# Side-chain swaps in a minibinder against a UspA domain

The target is a UspA (universal stress protein A) domain-containing protein from a Paracoccaceae bacterium. Its site combines the C-terminal strand, a neighbouring helix and the N-terminal loop.

Target sequence: MSGGITHILCGVDGSPAACIAAERAAGLAVALGARLSFVAVARSGTPDPALAGYMRDEGIGEEPVPLLPEGAESCLATALSRAADAGYTGAVRLVRTGKVALTLISVADEIGADTIAIGRHRHSGLRRTVVGSVAQEIADRTSLTILSCCC

Starting minibinder, 79 residues: MKKYESDRFTLEYPVEKNDDGSKKYSVYIRIYVKNPDGSEYVLNHRNEFESKEEIIEFVELIQKAFAGETEFKFEVEEN

Structure prediction before any mutation:
Amino acid sequence: MSGGITHILCGVDGSPAACIAAERAAGLAVALGARLSFVAVARSGTPDPALAGYMRDEGIGEEPVPLLPEGAESCLATALSRAADAGYTGAVRLVRTGKVALTLISVADEIGADTIAIGRHRHSGLRRTVVGSVAQEIADRTSLTILSCCC
Amino acid sequence: MKKYESDRFTLEYPVEKNDDGSKKYSVYIRIYVKNPDGSEYVLNHRNEFESKEEIIEFVELIQKAFAGETEFKFEVEEN
């Protein structure tokens, strides 16, 4: 009995908190028989116009590249390793660009995830204003289940 | 609001529920885990359950998934 948790989307960014979130999301997926998917959300950026034109001419870079490359794949590889250590294999890997909270919600809708897992960074008492956490932005915009992990 | 407590968690549920002849608990469950090293996990979950026993069973499954935690608390609110 999964209690309504059947597909977990976990956002990853390479931080220690994101690694904890990957482990806990995998543990939940195993315990509940849920599916697990990972998404690395790169910051949306305008590619260098010269570089973008060059890539199009050679059939390379059909998506913006400046924030996605080895950083995103490294985050996903780490997350998959943490999931395997927790007993979950075969997680789907996704890469997207955009604002983290909105992108996570959009991907969750796209893939049919009912749960979003994320890491949360802890600041020493200073970031408690309207600029709040990604978790709060998601909670304000959706009724999806949210797992938030902080170190 | 009622509480269920165990070695590792506290469950609170609404005292009253939908009472139109169906026994459904439309609830918001918040589960907190705090580890000795200061790391924390928070699960916020909304669902409809048919009984208090289903809520407890779900929370116990979550507790097992977070095995090794020293503090595990949860709250249930009407959704």
């Amino acid at each position: 009995m999964s209690g309504g948790i059947t597909h977990i989307l976990c956002g990853v960014d390479g931080s220690p908190a994101a690694c904890i979130a990957a482990e806990r999301a995998a543990g939940l997926a195993v315990a509940l028989g849920a599916r697990l998917s990972f998404v690395a959300v790169a910051r949306s950026g305008t590619p260098d116009p010269a570089l973008a034109g060059y890539m199009r001419d050679e059939g390379i870079g059909e998506e913006p590249v400046p924030l996605l490359p080895e950083g995103a794949e490294s985050c996903l590889a780490t997350a998959l390793s943490r999931a395997a250590d927790a007993g979950y294999t075969g997680a789907v890997r996704l890469v997207r660009t955009g604002k983290v909270a909105l992108t996570l919600i959009s991907v969750a809708d796209e893939i049919g995830a009912d749960t979003i897992a994320i890491g949360r960074h802890r600041h020493s008492g200073l970031r408690r204003t309207v600029v709040g956490s990604v978790a709060q932005e998601i909670a304000d915009r959706t009724s999806l289940t949210i797992l938030s992990c902080c170190c | 609001m009622k509480k269920y407590e165990s070695d590792r968690f506290t469950l609170e549920y609404p005292v009253e529920k939908n009472d139109d002849g169906s026994k459904k608990y439309s609830v918001y469950i918040r589960i907190y885990v705090k580890n000795p090293d200061g790391s924390e996990y928070v699960l916020n979950h909304r669902n409809e359950f048919e009984s208090k026993e289903e809520i407890i069973e779900f929370v116990e499954l979550i507790q097992k998934a977070f095995a090794g935690e020293t503090e595990f608390k949860f709250e249930v609110e009407e959704n």

All structures and binding effects here are predictions, not measurements, and may be mistaken.

At the start, the binder's third strand pairs with the target's strand: E40, V42 and N44 form backbone hydrogen bonds with target C150, S148 and I146. Binder L43 rests on target T145 and L147, while H45 and N47 reach the target's N-terminal loop. The binder's helix covers that loop and target R24, L28 and L32.

Each candidate is built on the baseline, the best design so far, and compared with it. Residues belong to the binder unless marked as the target's.

## Around the target's N-terminal loop and helix

N47F/E54M scores far below the starting design. In the baseline, N47 hydrogen-bonds to the backbone of target G3, and E54 lies against target M1. Phenylalanine cannot supply an amide's hydrogen bond, which may be the cost, but the candidate has no reliable placement from which to read new contacts.

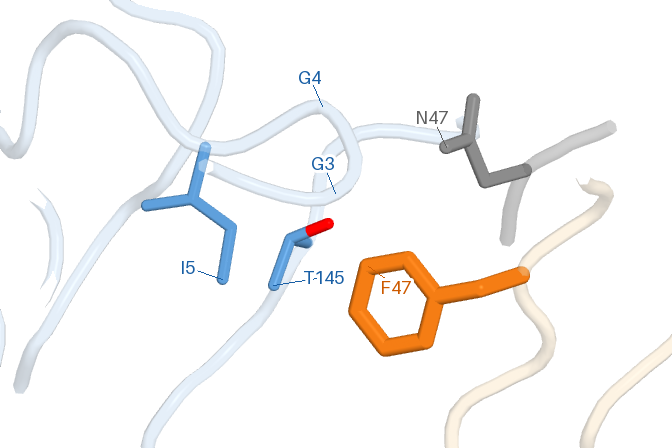
N47F is laid onto the earlier pose near target G3, G4, I5 and T145, with the old side chain gray, the new one orange and target residues blue. Only one of the repeated predictions is pictured each time, with dashes for its possible hydrogen bonds; the discussion ignores those that don't recur across predictions.

R46S/E48D is expected to help, and becomes the baseline. R46 only grazes target S143 and T145, and the smaller S46 still grazes the latter. Position 48 has no lasting contact with either acid. Shortening a flexible, little-used arginine at the edge of the site may be useful, but the contacts do not explain the gain.

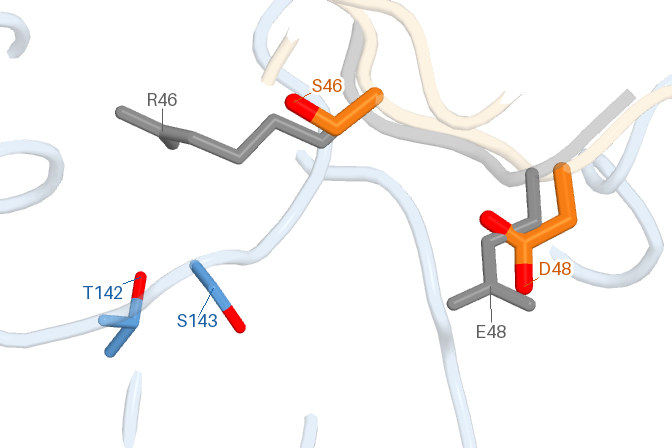
R46S and E48D are shown with target T142 and S143.

E54Q/F66H scores below this new baseline. E54 sits against target M1, whereas Q54 hardly reaches it. H66 keeps the contact F66 makes with target R24, and F58 picks up target L32. A looser hold on the N-terminus could be responsible, as could a smaller, more polar ring against the arginine.

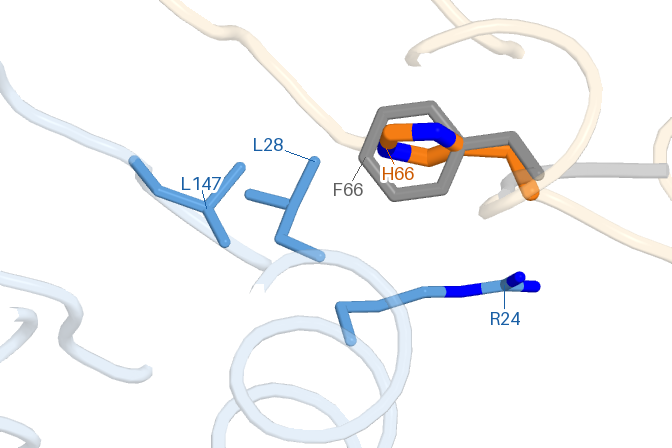
F66H is shown beside target R24, L28 and L147.

## The paired strands

V42Y/L43P is expected to hurt badly. V42 shares backbone hydrogen bonding with target S148, and L43 covers target T145 and L147; the candidate finds no dependable pose. Proline lacks an amide hydrogen and fits poorly in a regular strand, so it may distort the pairing, although the bulky tyrosine could also contribute.

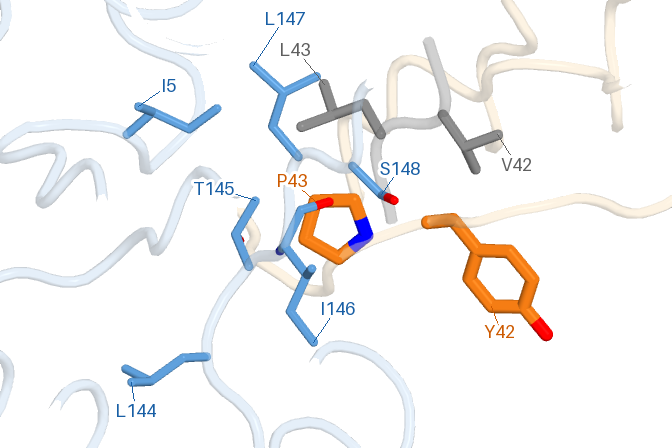
V42Y and L43P are overlaid on the earlier pose along target L144 to S148.

E40M/F49S also lands far below the baseline. E40 forms a salt bridge with target R122 and pairs its backbone with target C150, while F49 lies on target G3. The swaps remove a charge toward one end of the strand and an aromatic ring toward the other. Either loss might explain why the binder's position becomes uncertain.

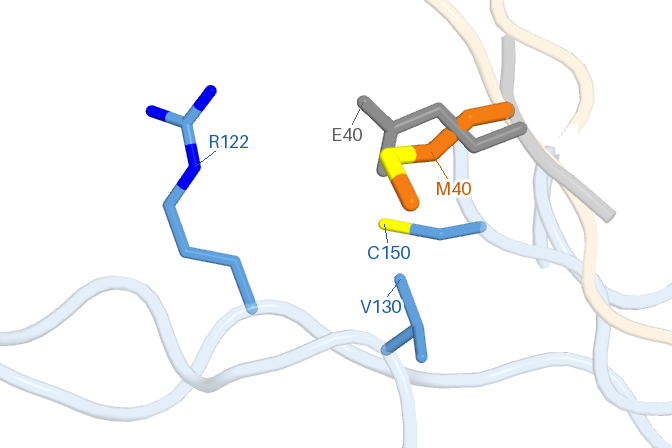
E40M is shown with target R122, V130 and C150.

For L43V/H45T, the score is far below the baseline. L43 covers the target strand, and H45 nestles against target G4, I5 and T145, hydrogen-bonding to that threonine and to the backbone of target G3. No trustworthy complex emerges. Valine and threonine generally suit strands, but may be too short to reach these partners.

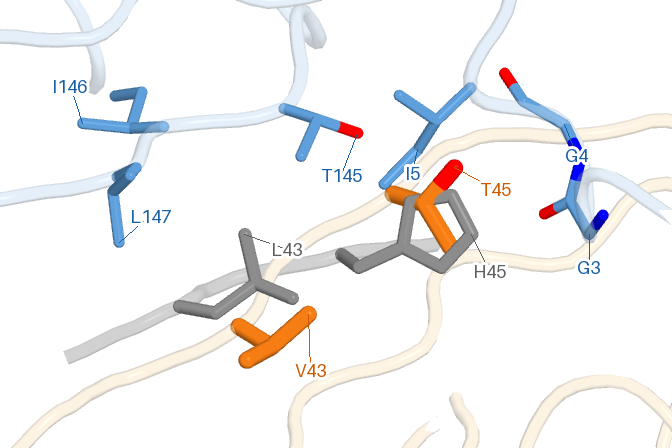
H45T and L43V are laid onto the earlier pose near target G3, I5, T145 and L147.

## Where strand and helix meet the target

Y41F/F49Y/L61A is expected to hurt. Without its hydroxyl, position 41 keeps target R24 and C149 but trades target I20 for L147. Y49 only brushes target G3, where F49 rests, and position 61 moves from target L32 to A31. E54 and F58 also lose target M1, and I62 loses target L32. Thinner packing along the binder's helix is a plausible cause.

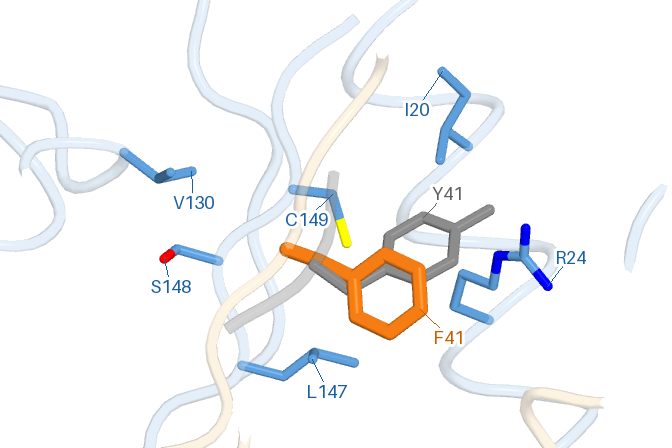
Y41F is shown among target I20, R24, L147 and C149.

L43Y/A65G scores far below the baseline. L43 lies on target T145 and L147, and A65 on target L28, but the candidate cannot be placed with confidence. Tyrosine may crowd the leucine's space, while glycine removes a contacting methyl group and tends to loosen helices.

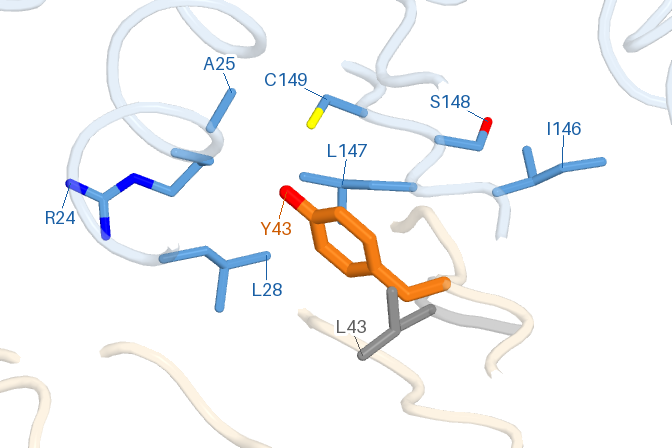
L43Y is overlaid on the earlier pose near target R24, L28 and L147.

E40N/L43M/H45Y is expected to hurt greatly. Asparagine lacks the charge that E40 offers target R122, methionine replaces the branched leucine on target L147 with a flexible chain, and tyrosine is unlikely to reproduce the hydrogen bonds from H45 to target G3 and T145. The resulting pose is too uncertain to say which matters most.

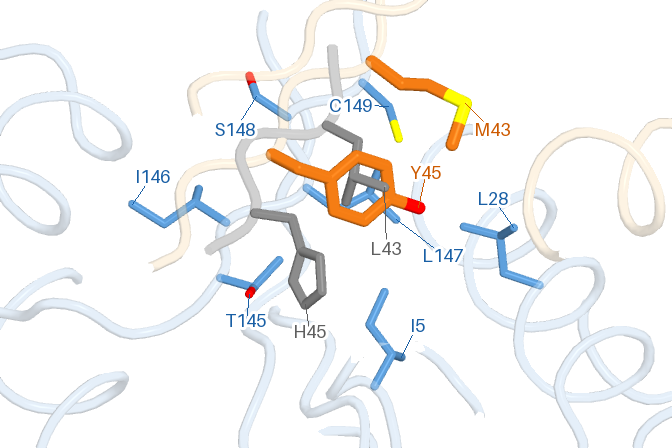
H45Y and L43M are shown with target I5, L28, T145 and L147.

Y41A/F58I/L61K scores above the baseline, and all three swaps carry forward. Y41 lies against target I20, R24 and C149, whereas A41 merely skims target L147 to C149, and S39 now meets target I20. I58 keeps target S2 and G3, gives up target M1 and I5, and touches target L32. K61 retains the leucine's contact with target L32 and adds a hydrogen bond to the backbone of target M1. Meanwhile, E54 leaves target M1 and I62 leaves target L32.

Lysine seems suited to this boundary, since its hydrocarbon stem can cover a leucine while its amine reaches a backbone carbonyl. The gain still belongs to the three swaps together.

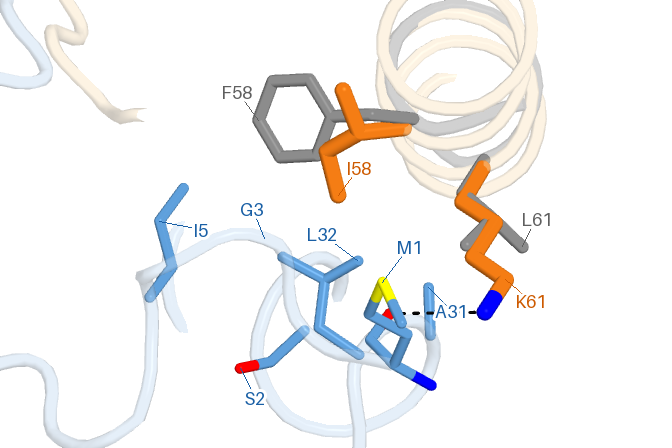
F58I and L61K are shown against target M1, S2, G3 and L32.

E40D/L43F/K61R falls far below the updated baseline. Each swap preserves chemical class, yet no convincing pose remains. Aspartate could in principle keep the backbone pairing with target C150. Phenylalanine may fit target T145 and L147 less well than leucine, and arginine's broad tip may not copy the lysine's bond to target M1.

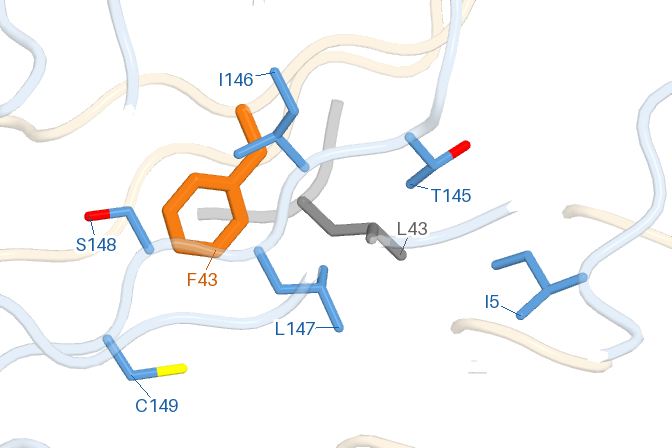
L43F is shown beside target I5, T145 and L147.

Y32V/L43I/E54V is expected to hurt severely. Neither Y32, in the second strand, nor E54 steadily touches the target in this baseline, and the candidate's placement is unresolved. That casts suspicion on the earlier branching of isoleucine over target T145 and L147, though the valines could instead disturb the binder's own fold.

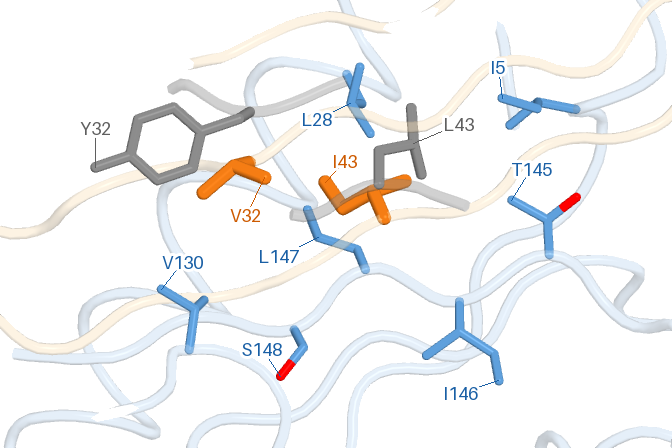
L43I and Y32V are laid onto the earlier pose with target I5, L28, T145 and L147.

## The binder's helix

G38E/I62M/F66Y scores below the baseline. E38 gains a backbone hydrogen bond to target R122 that G38 lacks here, and Y66 stays on target R24 as F66 does. However, I62 rests on target L28, while M62 only skims target I5, L28 and L32. A65 loses target L28 too, suggesting that the added bond cannot make up for poorer nonpolar packing.

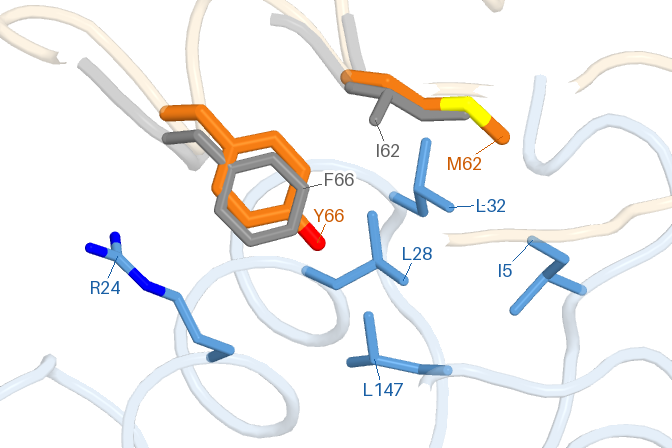
F66Y and I62M are shown with target I5, R24, L28 and L32.

Y32N/F49W/K61P is expected to hurt a great deal. Position 32 remains without a steady partner, and W49 loses the contact F49 has with target G3. P61 touches target A31 and L32 but gives up the hydrogen bond to target M1. I62 gains target L32, while A65 loses target L28 and S39 loses target I20. Proline may also distort the helix by interrupting its backbone hydrogen bonds.

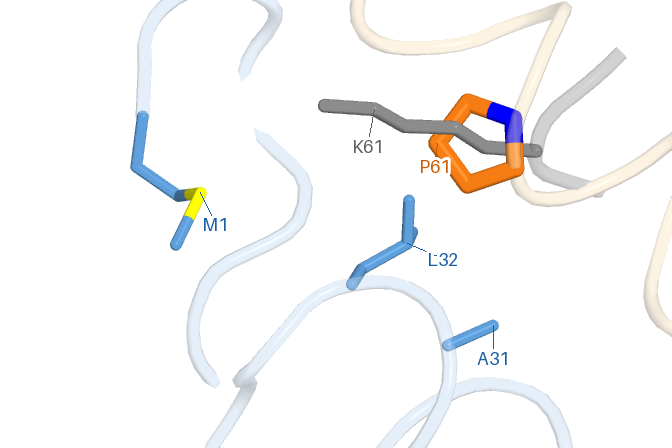
K61P is shown near target M1, A31 and L32.

## The strand's ends and the sheet beside it

S39A/E40D/F49V scores far below the baseline. A39 leaves target I20 and only brushes target R122 and C150. D40 keeps the backbone pairing with target C150 and adds a salt bridge to target R122, but V49 no longer holds target G3. The binder shifts, and I62 and A65 both come off target L28. Here too, a new polar contact appears insufficient to offset lost packing.

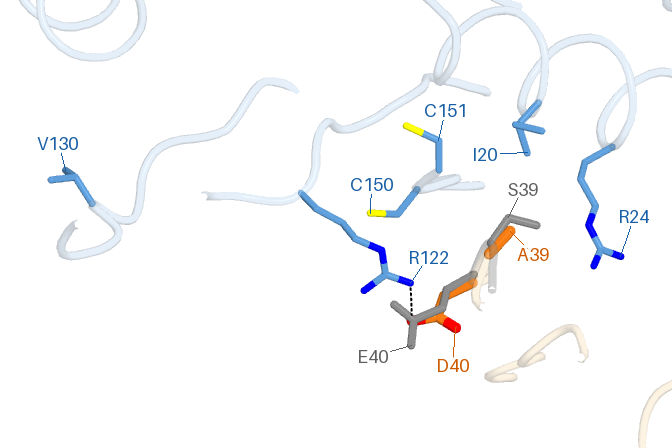
E40D and S39A are shown with target I20, R122 and C150.

A41L/V42E/E69D is expected to hurt. L41 packs against target R24, L147 and C149, reaching further than alanine. E42 preserves the backbone bond to target S148, and position 69 has no stable contact before or after. G38, E40 and E54 gain contacts with target R122, C150 and M1, respectively, but S39 loses target I20 and L43 loses target T145. Those losses, or glutamate's weaker preference for strands, may outweigh the additions.

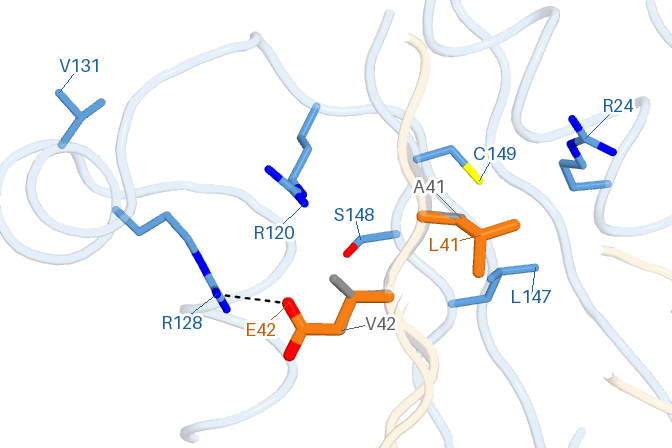
V42E and A41L are shown with target R24, R120, R128, L147 and S148.

V27A/E50K comes in below the baseline. Neither position, in the second strand and a loop respectively, holds the target in either form, and the only contact change is S39 leaving target I20. The interface offers little explanation; an effect on the binder's fold or charge is possible.

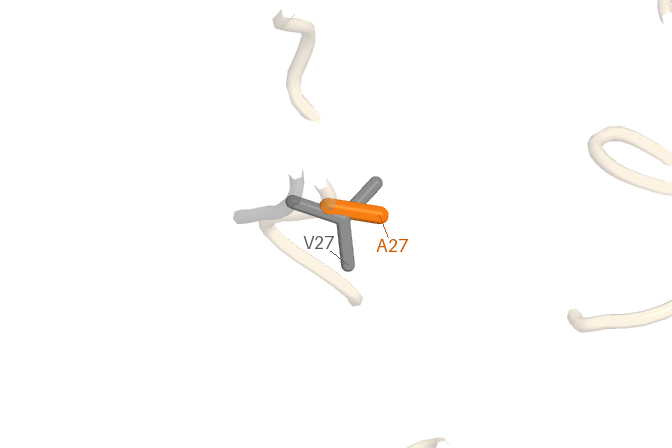
V27A is shown with no target residue close enough to draw.

A41V/V42T/F49M is likewise expected to hurt. V41 reaches target R24 and C149 more fully than alanine, and T42 keeps the backbone bond to target S148. M49 retains only a trace of the ring's contact with target G3. S39 moves from target I20 to C151, L43 loses target T145, and I62 loses target L28. Added bulk at 41 again accompanies lost packing elsewhere, without proof that it is the cause.

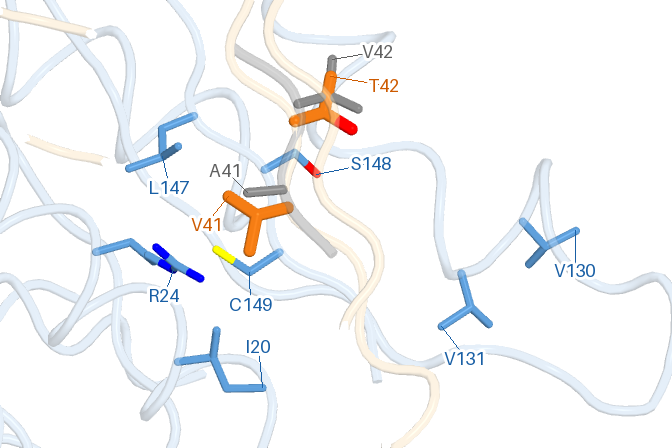
A41V and V42T are shown near target I20, R24, S148 and C149.

G38A/V42L/F49K scores far below the baseline. Beforehand, G38 has no regular partner, V42 pairs with target S148, and F49 lies on target G3; afterwards, no pose is reliable. Losing glycine's flexibility, valine's strand preference or the flat ring against the target's loop could each contribute.

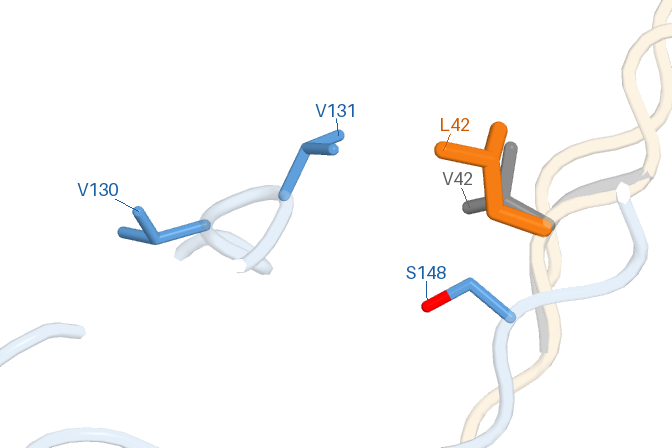
V42L is shown with target V130, V131 and S148.

## The whole interface

The best design is the Y41A/F58I/L61K candidate, which also carries R46S/E48D. It scores far above the start, and its interface is predicted with confidence, including a hydrogen bond from N35 to target R24.

Final sequence: MKKYESDRFTLEYPVEKNDDGSKKYSVYIRIYVKNPDGSEAVLNHSNDFESKEEIIEIVEKIQKAFAGETEFKFEVEEN

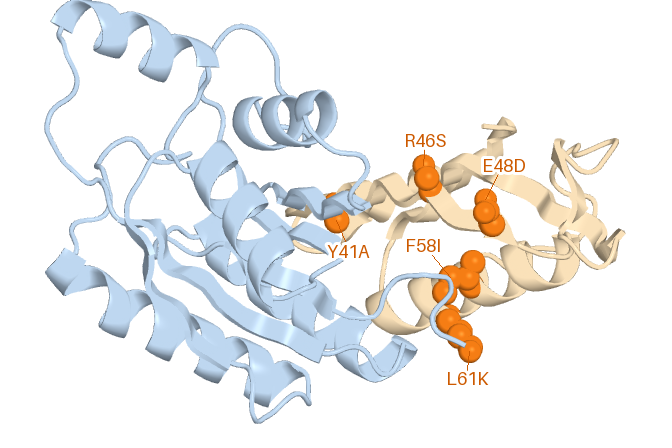
The final complex shows the target in pale blue and the binder in pale orange, with side chains that differ from the start as orange spheres.

The predictions favor a binder strand whose backbone at 40, 42 and 44 pairs with target C150, S148 and I146. Along it, they favor leucine at 43 over target T145 and L147, hydrogen-bonding histidine at 45 and asparagine at 47 beside the target's N-terminal loop, and phenylalanine at 49 on target G3. Every candidate that replaces L43 loses a reliable pose, and every one that replaces F49 scores lower, although none of these swaps is tested alone.

On the binder's helix, the favored arrangement has nonpolar I62 and A65 on target L28, and F66 on target R24. I58 and K61 span target L32 and the N-terminal loop, and are favored as a set with a small alanine at strand position 41.

The predictions argue against proline in the contacting strand or helix, against assuming that similar side chains are interchangeable at 43, and against accepting a polar contact with target R122 at the expense of packing on target L28.